Q: The target is a GIY-YIG domain-containing protein: MTDTPPAKPWFVYLVRAESGALYCGISDDPQRRFEQHRSGRGARFFHASPARALVYVEACTDKGAALRREIAIKRLKKAAKEALIGALDGPSLD

The starting antibody Fv, numbered sequentially along each chain, is: VH: QVQLVQSGAEVKKPGASVKVSCKAFGYTFTIGNIHWVRQAPGQGLEWVGWINPYSGDTNYAQKFQGRVTMTRDTSISTAYMELSRLRSDDTAVYYCARNLIGSPGLGIWGQGTMVTVSS VL: DIQMTQSPSSVSASVGDRVTIACRASESVRDFLNWYQQRPGKAPQLLIYAASVLHSGVPSRFSGSGSGTDFTLTINSLQPEDFATYYCQQLNSFPFTFGGGTKLEIK

Backbone model:
Amino acid sequence: MTDTPPAKPWFVYLVRAESGALYCGISDDPQRRFEQHRSGRGARFFHASPARALVYVEACTDKGAALRREIAIKRLKKAAKEALIGALDGPSLD
Amino acid sequence: QVQLVQSGAEVKKPGASVKVSCKAFGYTFTIGNIHWVRQAPGQGLEWVGWINPYSGDTNYAQKFQGRVTMTRDTSISTAYMELSRLRSDDTAVYYCARNLIGSPGLGIWGQGTMVTVSS
Amino acid sequence: DIQMTQSPSSVSASVGDRVTIACRASESVRDFLNWYQQRPGKAPQLLIYAASVLHSGVPSRFSGSGSGTDFTLTINSLQPEDFATYYCQQLNSFPFTFGGGTKLEIK
């Protein structure tokens, strides 16, 4: 074990706004960042349509990897972003 | 249904390599990360590393750095873990697992692959 | 590496009992803490993520608490199916280390 602080993952995430739109961002703590968005202390994107739910989280090895993934996801049309969210792995009891 | 199905048990001699496969069903393979976790007989769980199936990026626990390689083939929705220069204390069940979509929790696990290293 | 220490290493209890299991991290892991249940011969199953959020389908008798370095899994009113080994795992920093496990046995 080295004496340097351990590297930590970075995350790319999607937040559903009340309008139904999807916001993509990166963070080292996506749940805390989502709460910032929900409280109005986050991105301007949510000033007109409040953040409703954190709907996608993908861990990346570092910030650079998360930035590259964010770019790729942002280029997707909405239907393709919805497909990321709709993967079948244990959906909630809605 | 969403599941991860692993290759069968392996018996190896010290110094050999083993490659375990993990095939995904029922979801888009490039979503989420595939983690590899092992468990020696009668022992606890040990994280080996992970791979992002979309990018191919990996992170390995330092203990395995230089001996483990994680890869994937997106055309057949399969992740691989190869461990080289095997020794007897590598004897373990090797699991692949995937995080949940809305969180980093490992909610989907393969059935495990027993790797036995003996002379 | 962040060391995760579970206590006790084993516990004997009866159906209906309340059991608590502790997990302590060598440095803060924020709320990046998962709990798993493993029955003999089976793969682990996720119980709780983000320290306190129950995974879908997990009975409400399970609860998790804590943040930072000290975490607790509580099982209220033990059922026969709860006799298993329990692991915590941190996902704050690589490598994503597990605790040593707590074996819950029938008294």

A: All structures and outcomes here are computed predictions, and real binding may differ.

Q: The first change is heavy-chain N99->E in CDR-H3, where asparagine only grazes target V57 and D89. If built, would this variant bind better than the starting design?

A: Most likely yes, by a wide margin, so it becomes the parent for what follows. The glutamate just brushes target A59, and heavy-chain W50 now rests against target T61. These small shifts do not explain so large a gain.

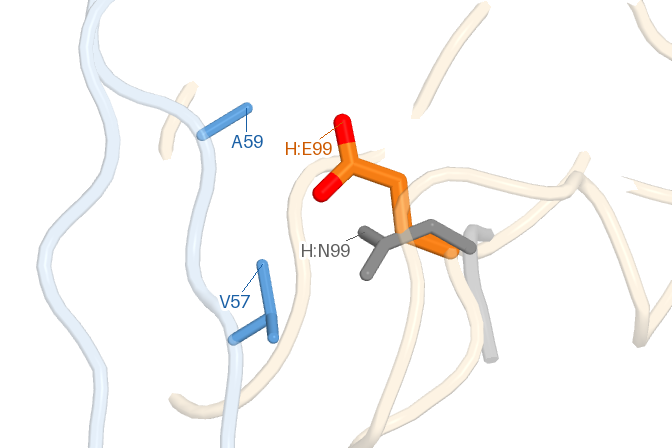
Heavy-chain N99->E, with the old side chain gray, the new one orange, and target V57 and A59 blue. In every panel, a dashed line is a polar contact in that particular model; the description keeps to bonds found in a majority of the models.

Q: Light-chain V53->K replaces a CDR-L2 valine that has no lasting target contact. Does this variant hold on more tightly?

A: Seemingly not; its predicted grip stays similar, and the parent is kept. The lysine hydrogen-bonds to target Q31, but that may do little more than replace bonds to water.

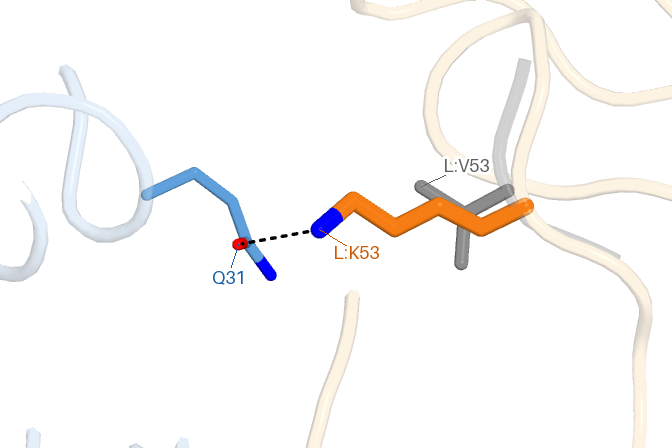
Light-chain V53->K, shown with target Q31.

Q: Heavy-chain N33->M in CDR-H1 comes with heavy-chain I108->K in CDR-H3. The asparagine hydrogen-bonds to the backbone of target A59, and the isoleucine skims target D89. Should I worry about binding?

A: Yes, it is predicted to worsen, so neither is kept. Methionine only brushes target A59 and T61, and lysine finds no stable partner. Heavy-chain N52 loses its bond to target E58, the backbone bond with target V57 passes from heavy-chain I101 to G102, and heavy-chain W50 meets target P9. Disrupted hydrogen bonding is a plausible cause, though the changes cannot be separated.

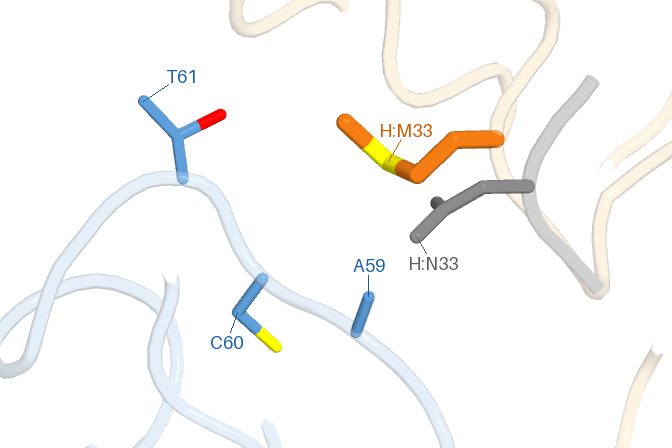
Heavy-chain N33->M, shown with target A59, C60 and T61.

Q: Light-chain R30->Y replaces a CDR-L1 arginine that bonds to the backbone of target D28 and sits near the similarly positive target K8. Would this variant outbind the parent?

A: Probably not; it would fall far short. The prediction cannot settle on a bound arrangement, so there are no new contacts to read. Arginine's reach and charge may suit the acidic target D28 and D29.

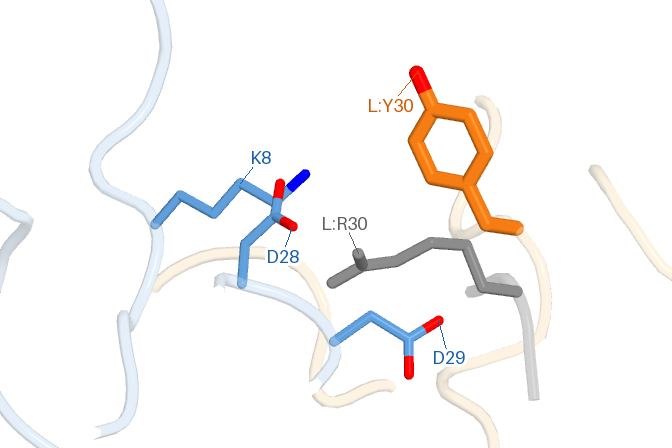
Light-chain R30->Y, shown with target K8, D28 and D29.

Q: Heavy-chain I108->H is paired with light-chain F96->V in CDR-L3. The isoleucine grazes target D89, while the phenylalanine lies against target P9. Is the hold any tighter?

A: Seemingly not; the modelled grip loosens greatly, and the parent stays. Neither new residue keeps a target contact, and light-chain F94 stops resting on target A7. Losing the ring against proline may matter, but either change could contribute.

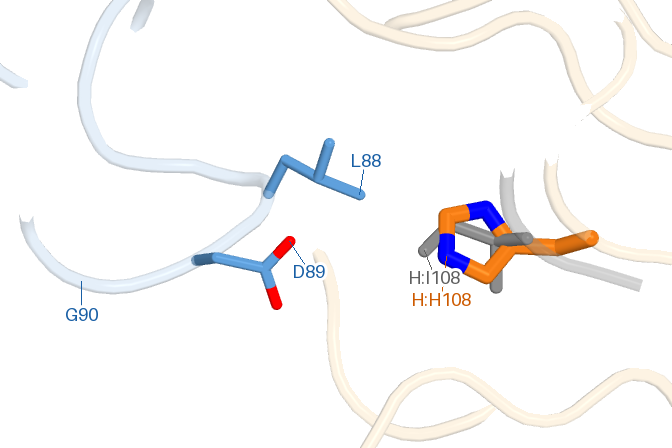
Heavy-chain I108->H, shown with target L88, D89 and G90.

Q: Light-chain F32->K replaces a CDR-L1 ring that leans on target F11 and D29. Is that cause for concern?

A: Yes, binding is predicted to weaken. Lysine forms a salt bridge with target D29 but gives up target F11. The charge pair apparently cannot make up for the aromatic contact.

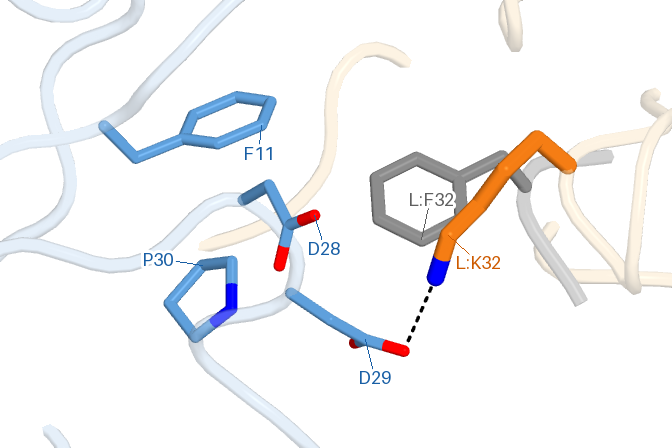
Light-chain F32->K, shown with target F11, D28, D29 and P30.

Q: Next are heavy-chain N59->Q in CDR-H2 and heavy-chain I101->H in CDR-H3. The asparagine skims target T61; the isoleucine contacts target Y56 and pairs backbones with target V57. If made, would this variant beat the parent?

A: Probably not; they are expected to bind about equally, so the parent stays. Glutamine settles against target T61. Histidine keeps target Y56 and, along with heavy-chain I31, reaches target L88, but loses the backbone bond. Gains and losses may cancel.

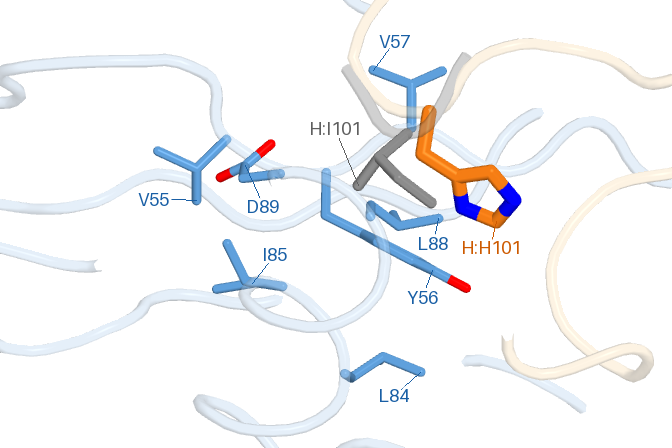
Heavy-chain I101->H, shown with target residues including Y56, V57 and L88.

Q: Light-chain F94->K alters a CDR-L3 residue that lies across target A7, K8, P9 and T61 and shares a backbone hydrogen bond with A7. Does the variant grip more firmly?

A: Seemingly not; its predicted grip is far looser, and no reliable binding geometry emerges. Lysine probably cannot replace the ring's broad surface, and target K8 may repel it.

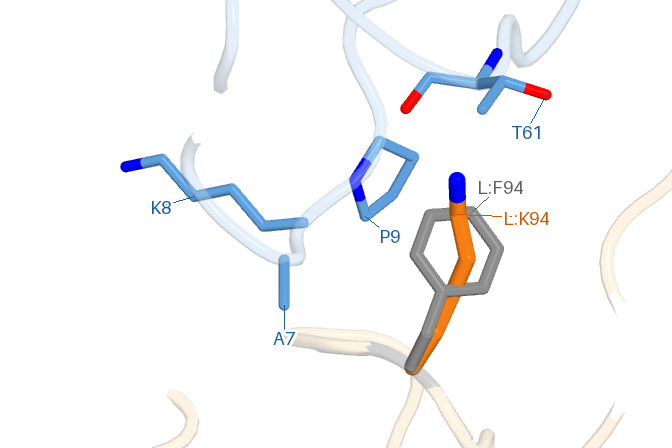
Light-chain F94->K laid onto the parent's pose, with target A7, K8, P9 and T61.

Q: Heavy-chain Y54->R replaces a CDR-H2 tyrosine resting on target R69. Should I be worried?

A: Yes, binding is predicted to worsen sharply. The arginine still lies against target R69, but two positive charges now sit together. Repulsion likely replaces a favorable pairing of ring and cation.

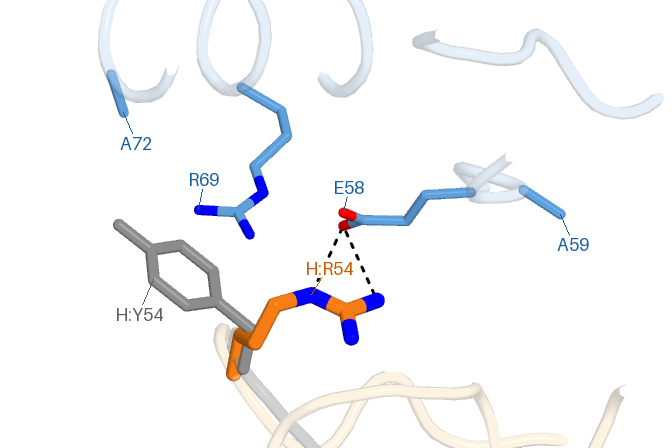
Heavy-chain Y54->R, shown with target E58, A59, R69 and A72.

Q: Light-chain R30->H returns to the arginine near target K8 that bonds to the target D28 backbone. Would histidine bind better than the parent's residue?

A: Probably not; it is predicted to do far worse, with no dependable placement on the target. Histidine is shorter and mostly neutral, so this result, like tyrosine's, suggests a need for a long, positive hydrogen-bond donor.

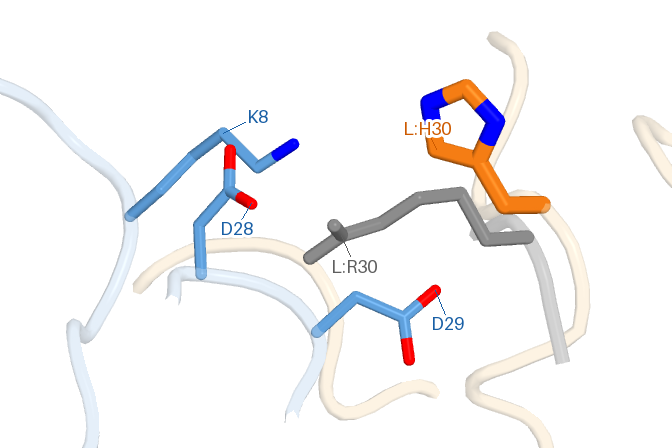
Light-chain R30->H, shown with target K8, D28 and D29.

Q: Heavy-chain S103->G in CDR-H3 comes with light-chain V53->K. The serine brushes target V57, and the valine has no regular partner. Does this pair hold the target more tightly?

A: Seemingly yes; predicted binding improves, and both changes enter the new parent. Glycine still grazes target V57, lysine grazes target Q31, and light-chain F94 eases off target A7 while keeping its backbone bond. Because the lysine alone made little difference, the glycine or the combination is probably responsible. The contacts do not show why, though glycine may let the loop bend more comfortably.

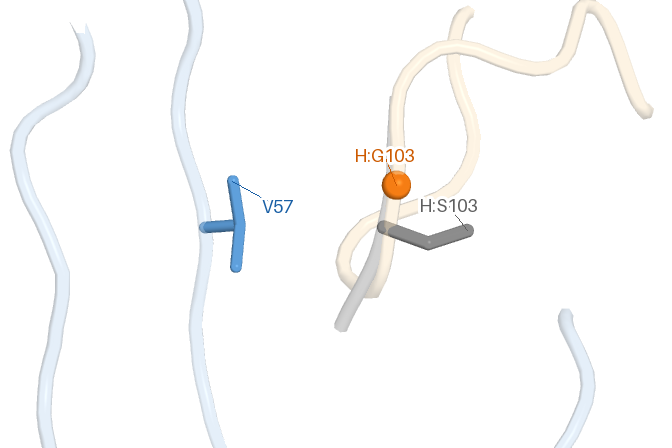
Heavy-chain S103->G, shown with target V57.

Q: Heavy-chain R98->K in CDR-H3 accompanies light-chain H55->G in CDR-L2. The arginine forms a salt bridge with target D89, and the histidine skims target D89, G90 and P91. Need I worry about these?

A: No, predicted binding is about the same, and the parent stays. Lysine preserves the salt bridge, glycine is out of contact, and heavy-chain I108 comes away from target D89. Either positive side chain seems able to serve that aspartate.

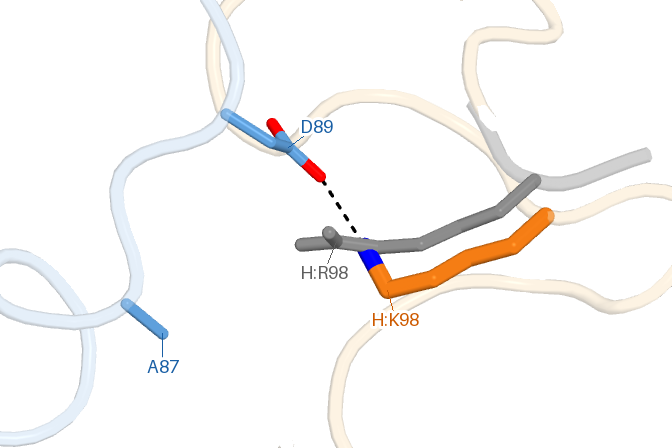
Heavy-chain R98->K, shown with target A87 and D89.

Q: Light-chain F94->K recurs in this parent, where the phenylalanine covers target K8, P9 and T61 and pairs backbones with target A7. Would it come out ahead here?

A: Probably not; expected binding falls far short, again without a trustworthy bound structure. The ring appears important in both backgrounds.

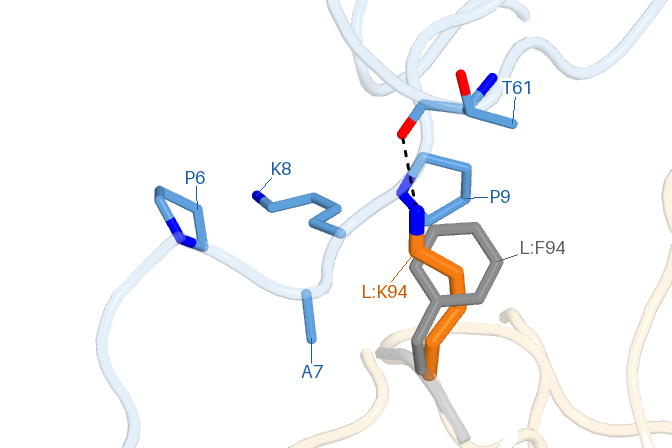
Light-chain F94->K, shown with target P6, A7, K8, P9 and T61.

Q: Heavy-chain N59->E is combined with heavy-chain G102->V in CDR-H3. The asparagine lightly meets target T61, as the glycine does target V57. Is the grip stronger?

A: Seemingly not; it loosens greatly in the prediction, which leaves the complex unresolved. Branched valine might crowd the loop, or the added negative charge might be unwelcome, but neither can be singled out. Both are dropped.

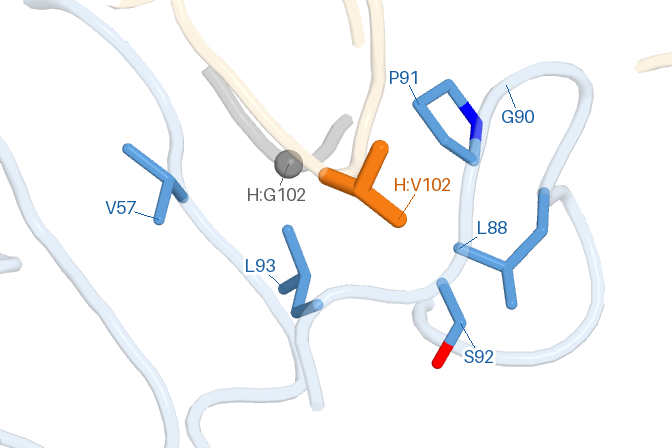
Heavy-chain G102->V laid onto the parent's pose, with target residues including V57, L88 and G90.

Q: Light-chain F96->V now appears alone, replacing the ring against target P9. Should that concern me?

A: Yes, binding is predicted to decline. Valine makes no steady contact, and although light-chain L91 now meets target P9, it apparently cannot substitute for the ring. The earlier pairing with heavy-chain I108->H lost more, but against a different parent.

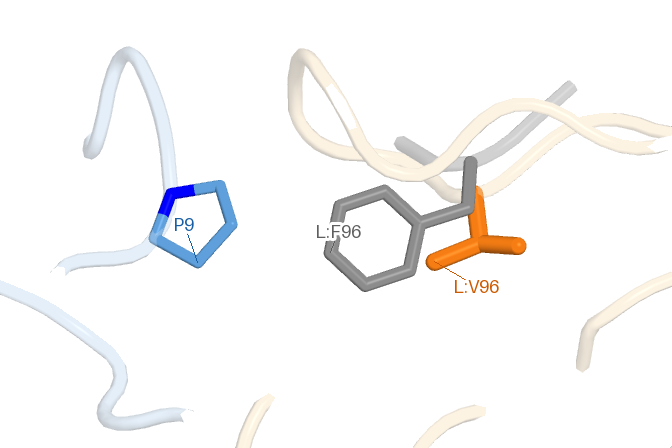
Light-chain F96->V, shown with target P9.

Q: Heavy-chain G102->R replaces the glycine that grazes target V57. Assuming it were built, would it beat the parent at binding?

A: Most likely yes, and it becomes the parent. The arginine hydrogen-bonds to the backbones of target V55 and I85, while its own backbone bonds to target D89. Light-chain F94 also settles back onto target A7. A long side chain with several donors can bridge separate backbone carbonyls, which probably anchors the loop.

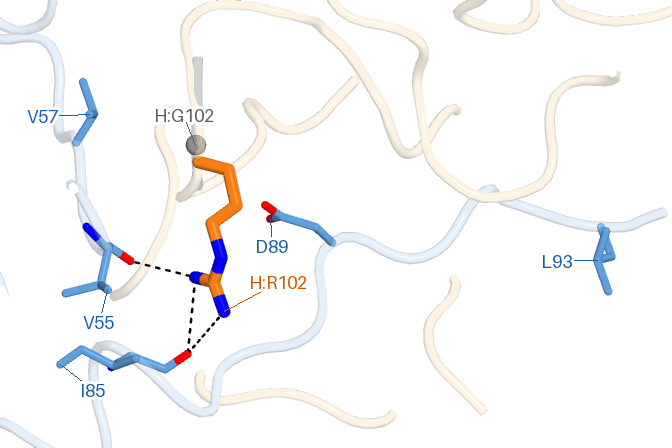
Heavy-chain G102->R, shown with target V55, V57, I85, D89 and L93.

Q: Heavy-chain I31->L in CDR-H1 comes with heavy-chain R102->K. The isoleucine nestles against target L84 and A87, and the arginine bonds to target V55, I85 and D89. Does this variant hold on better?

A: Seemingly not; its computed grip weakens. Leucine keeps only target L84, and lysine loses the arginine's bonds, merely brushing target V57. Heavy-chain R98 loses its bond to the target L88 backbone, and heavy-chain L100 and I101 part from target D89 and I85, respectively. Charge alone may not replace arginine's bonding geometry, although the leucine could share the blame.

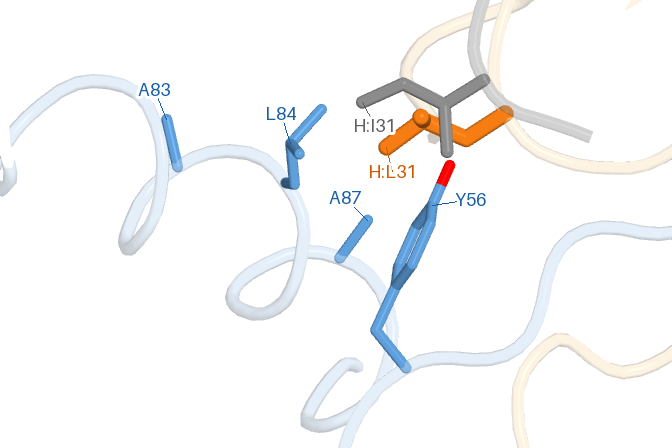
Heavy-chain I31->L, shown with target Y56, A83, L84 and A87.

Q: Which design ranks best overall?

A: The one carrying heavy-chain N99->E, G102->R and S103->G with light-chain V53->K. It is predicted to bind far better than the start, through a confidently modelled interface.

Its sequence is: VH: QVQLVQSGAEVKKPGASVKVSCKAFGYTFTIGNIHWVRQAPGQGLEWVGWINPYSGDTNYAQKFQGRVTMTRDTSISTAYMELSRLRSDDTAVYYCARELIRGPGLGIWGQGTMVTVSS VL: DIQMTQSPSSVSASVGDRVTIACRASESVRDFLNWYQQRPGKAPQLLIYAASKLHSGVPSRFSGSGSGTDFTLTINSLQPEDFATYYCQQLNSFPFTFGGGTKLEIK

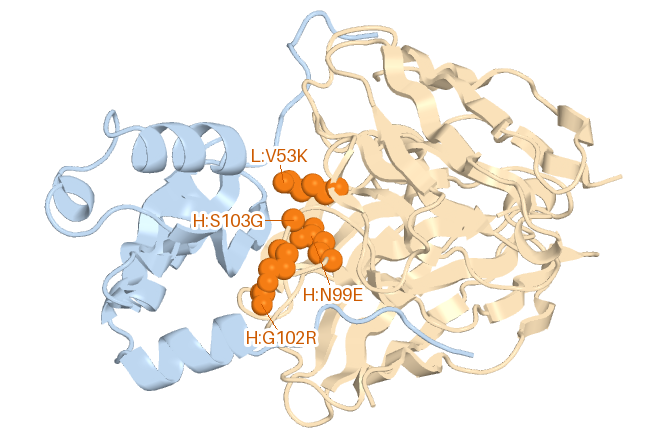
The whole final complex, with the target pale blue, the binder pale orange, and side chains that differ from the start as orange spheres.

Q: What does this target want from a binder?

A: The predictions favor aromatic rings at light-chain F94, across target A7 to P9 and T61, at light-chain F96, against target P9, and at light-chain F32, against target F11. They also favor light-chain R30 beside target D28 and D29.

On the heavy chain, they favor arginine at 102 to reach the target backbone, tyrosine at 54 against target R69, glutamate at 99 and probably glycine at 103, though contacts do not explain those last two. Evidence from paired changes, which is less certain, supports keeping heavy-chain N33 for the target A59 backbone and heavy-chain I31 for target L84 and A87. Either arginine or lysine at heavy-chain 98 appears to suit target D89.

The predictions argue against placing a positive charge opposite target R69, shrinking the light-chain rings or swapping them for lysine, and replacing light-chain R30 with a ring. An added hydrogen bond or salt bridge does not by itself improve predicted binding, especially when it costs an aromatic contact.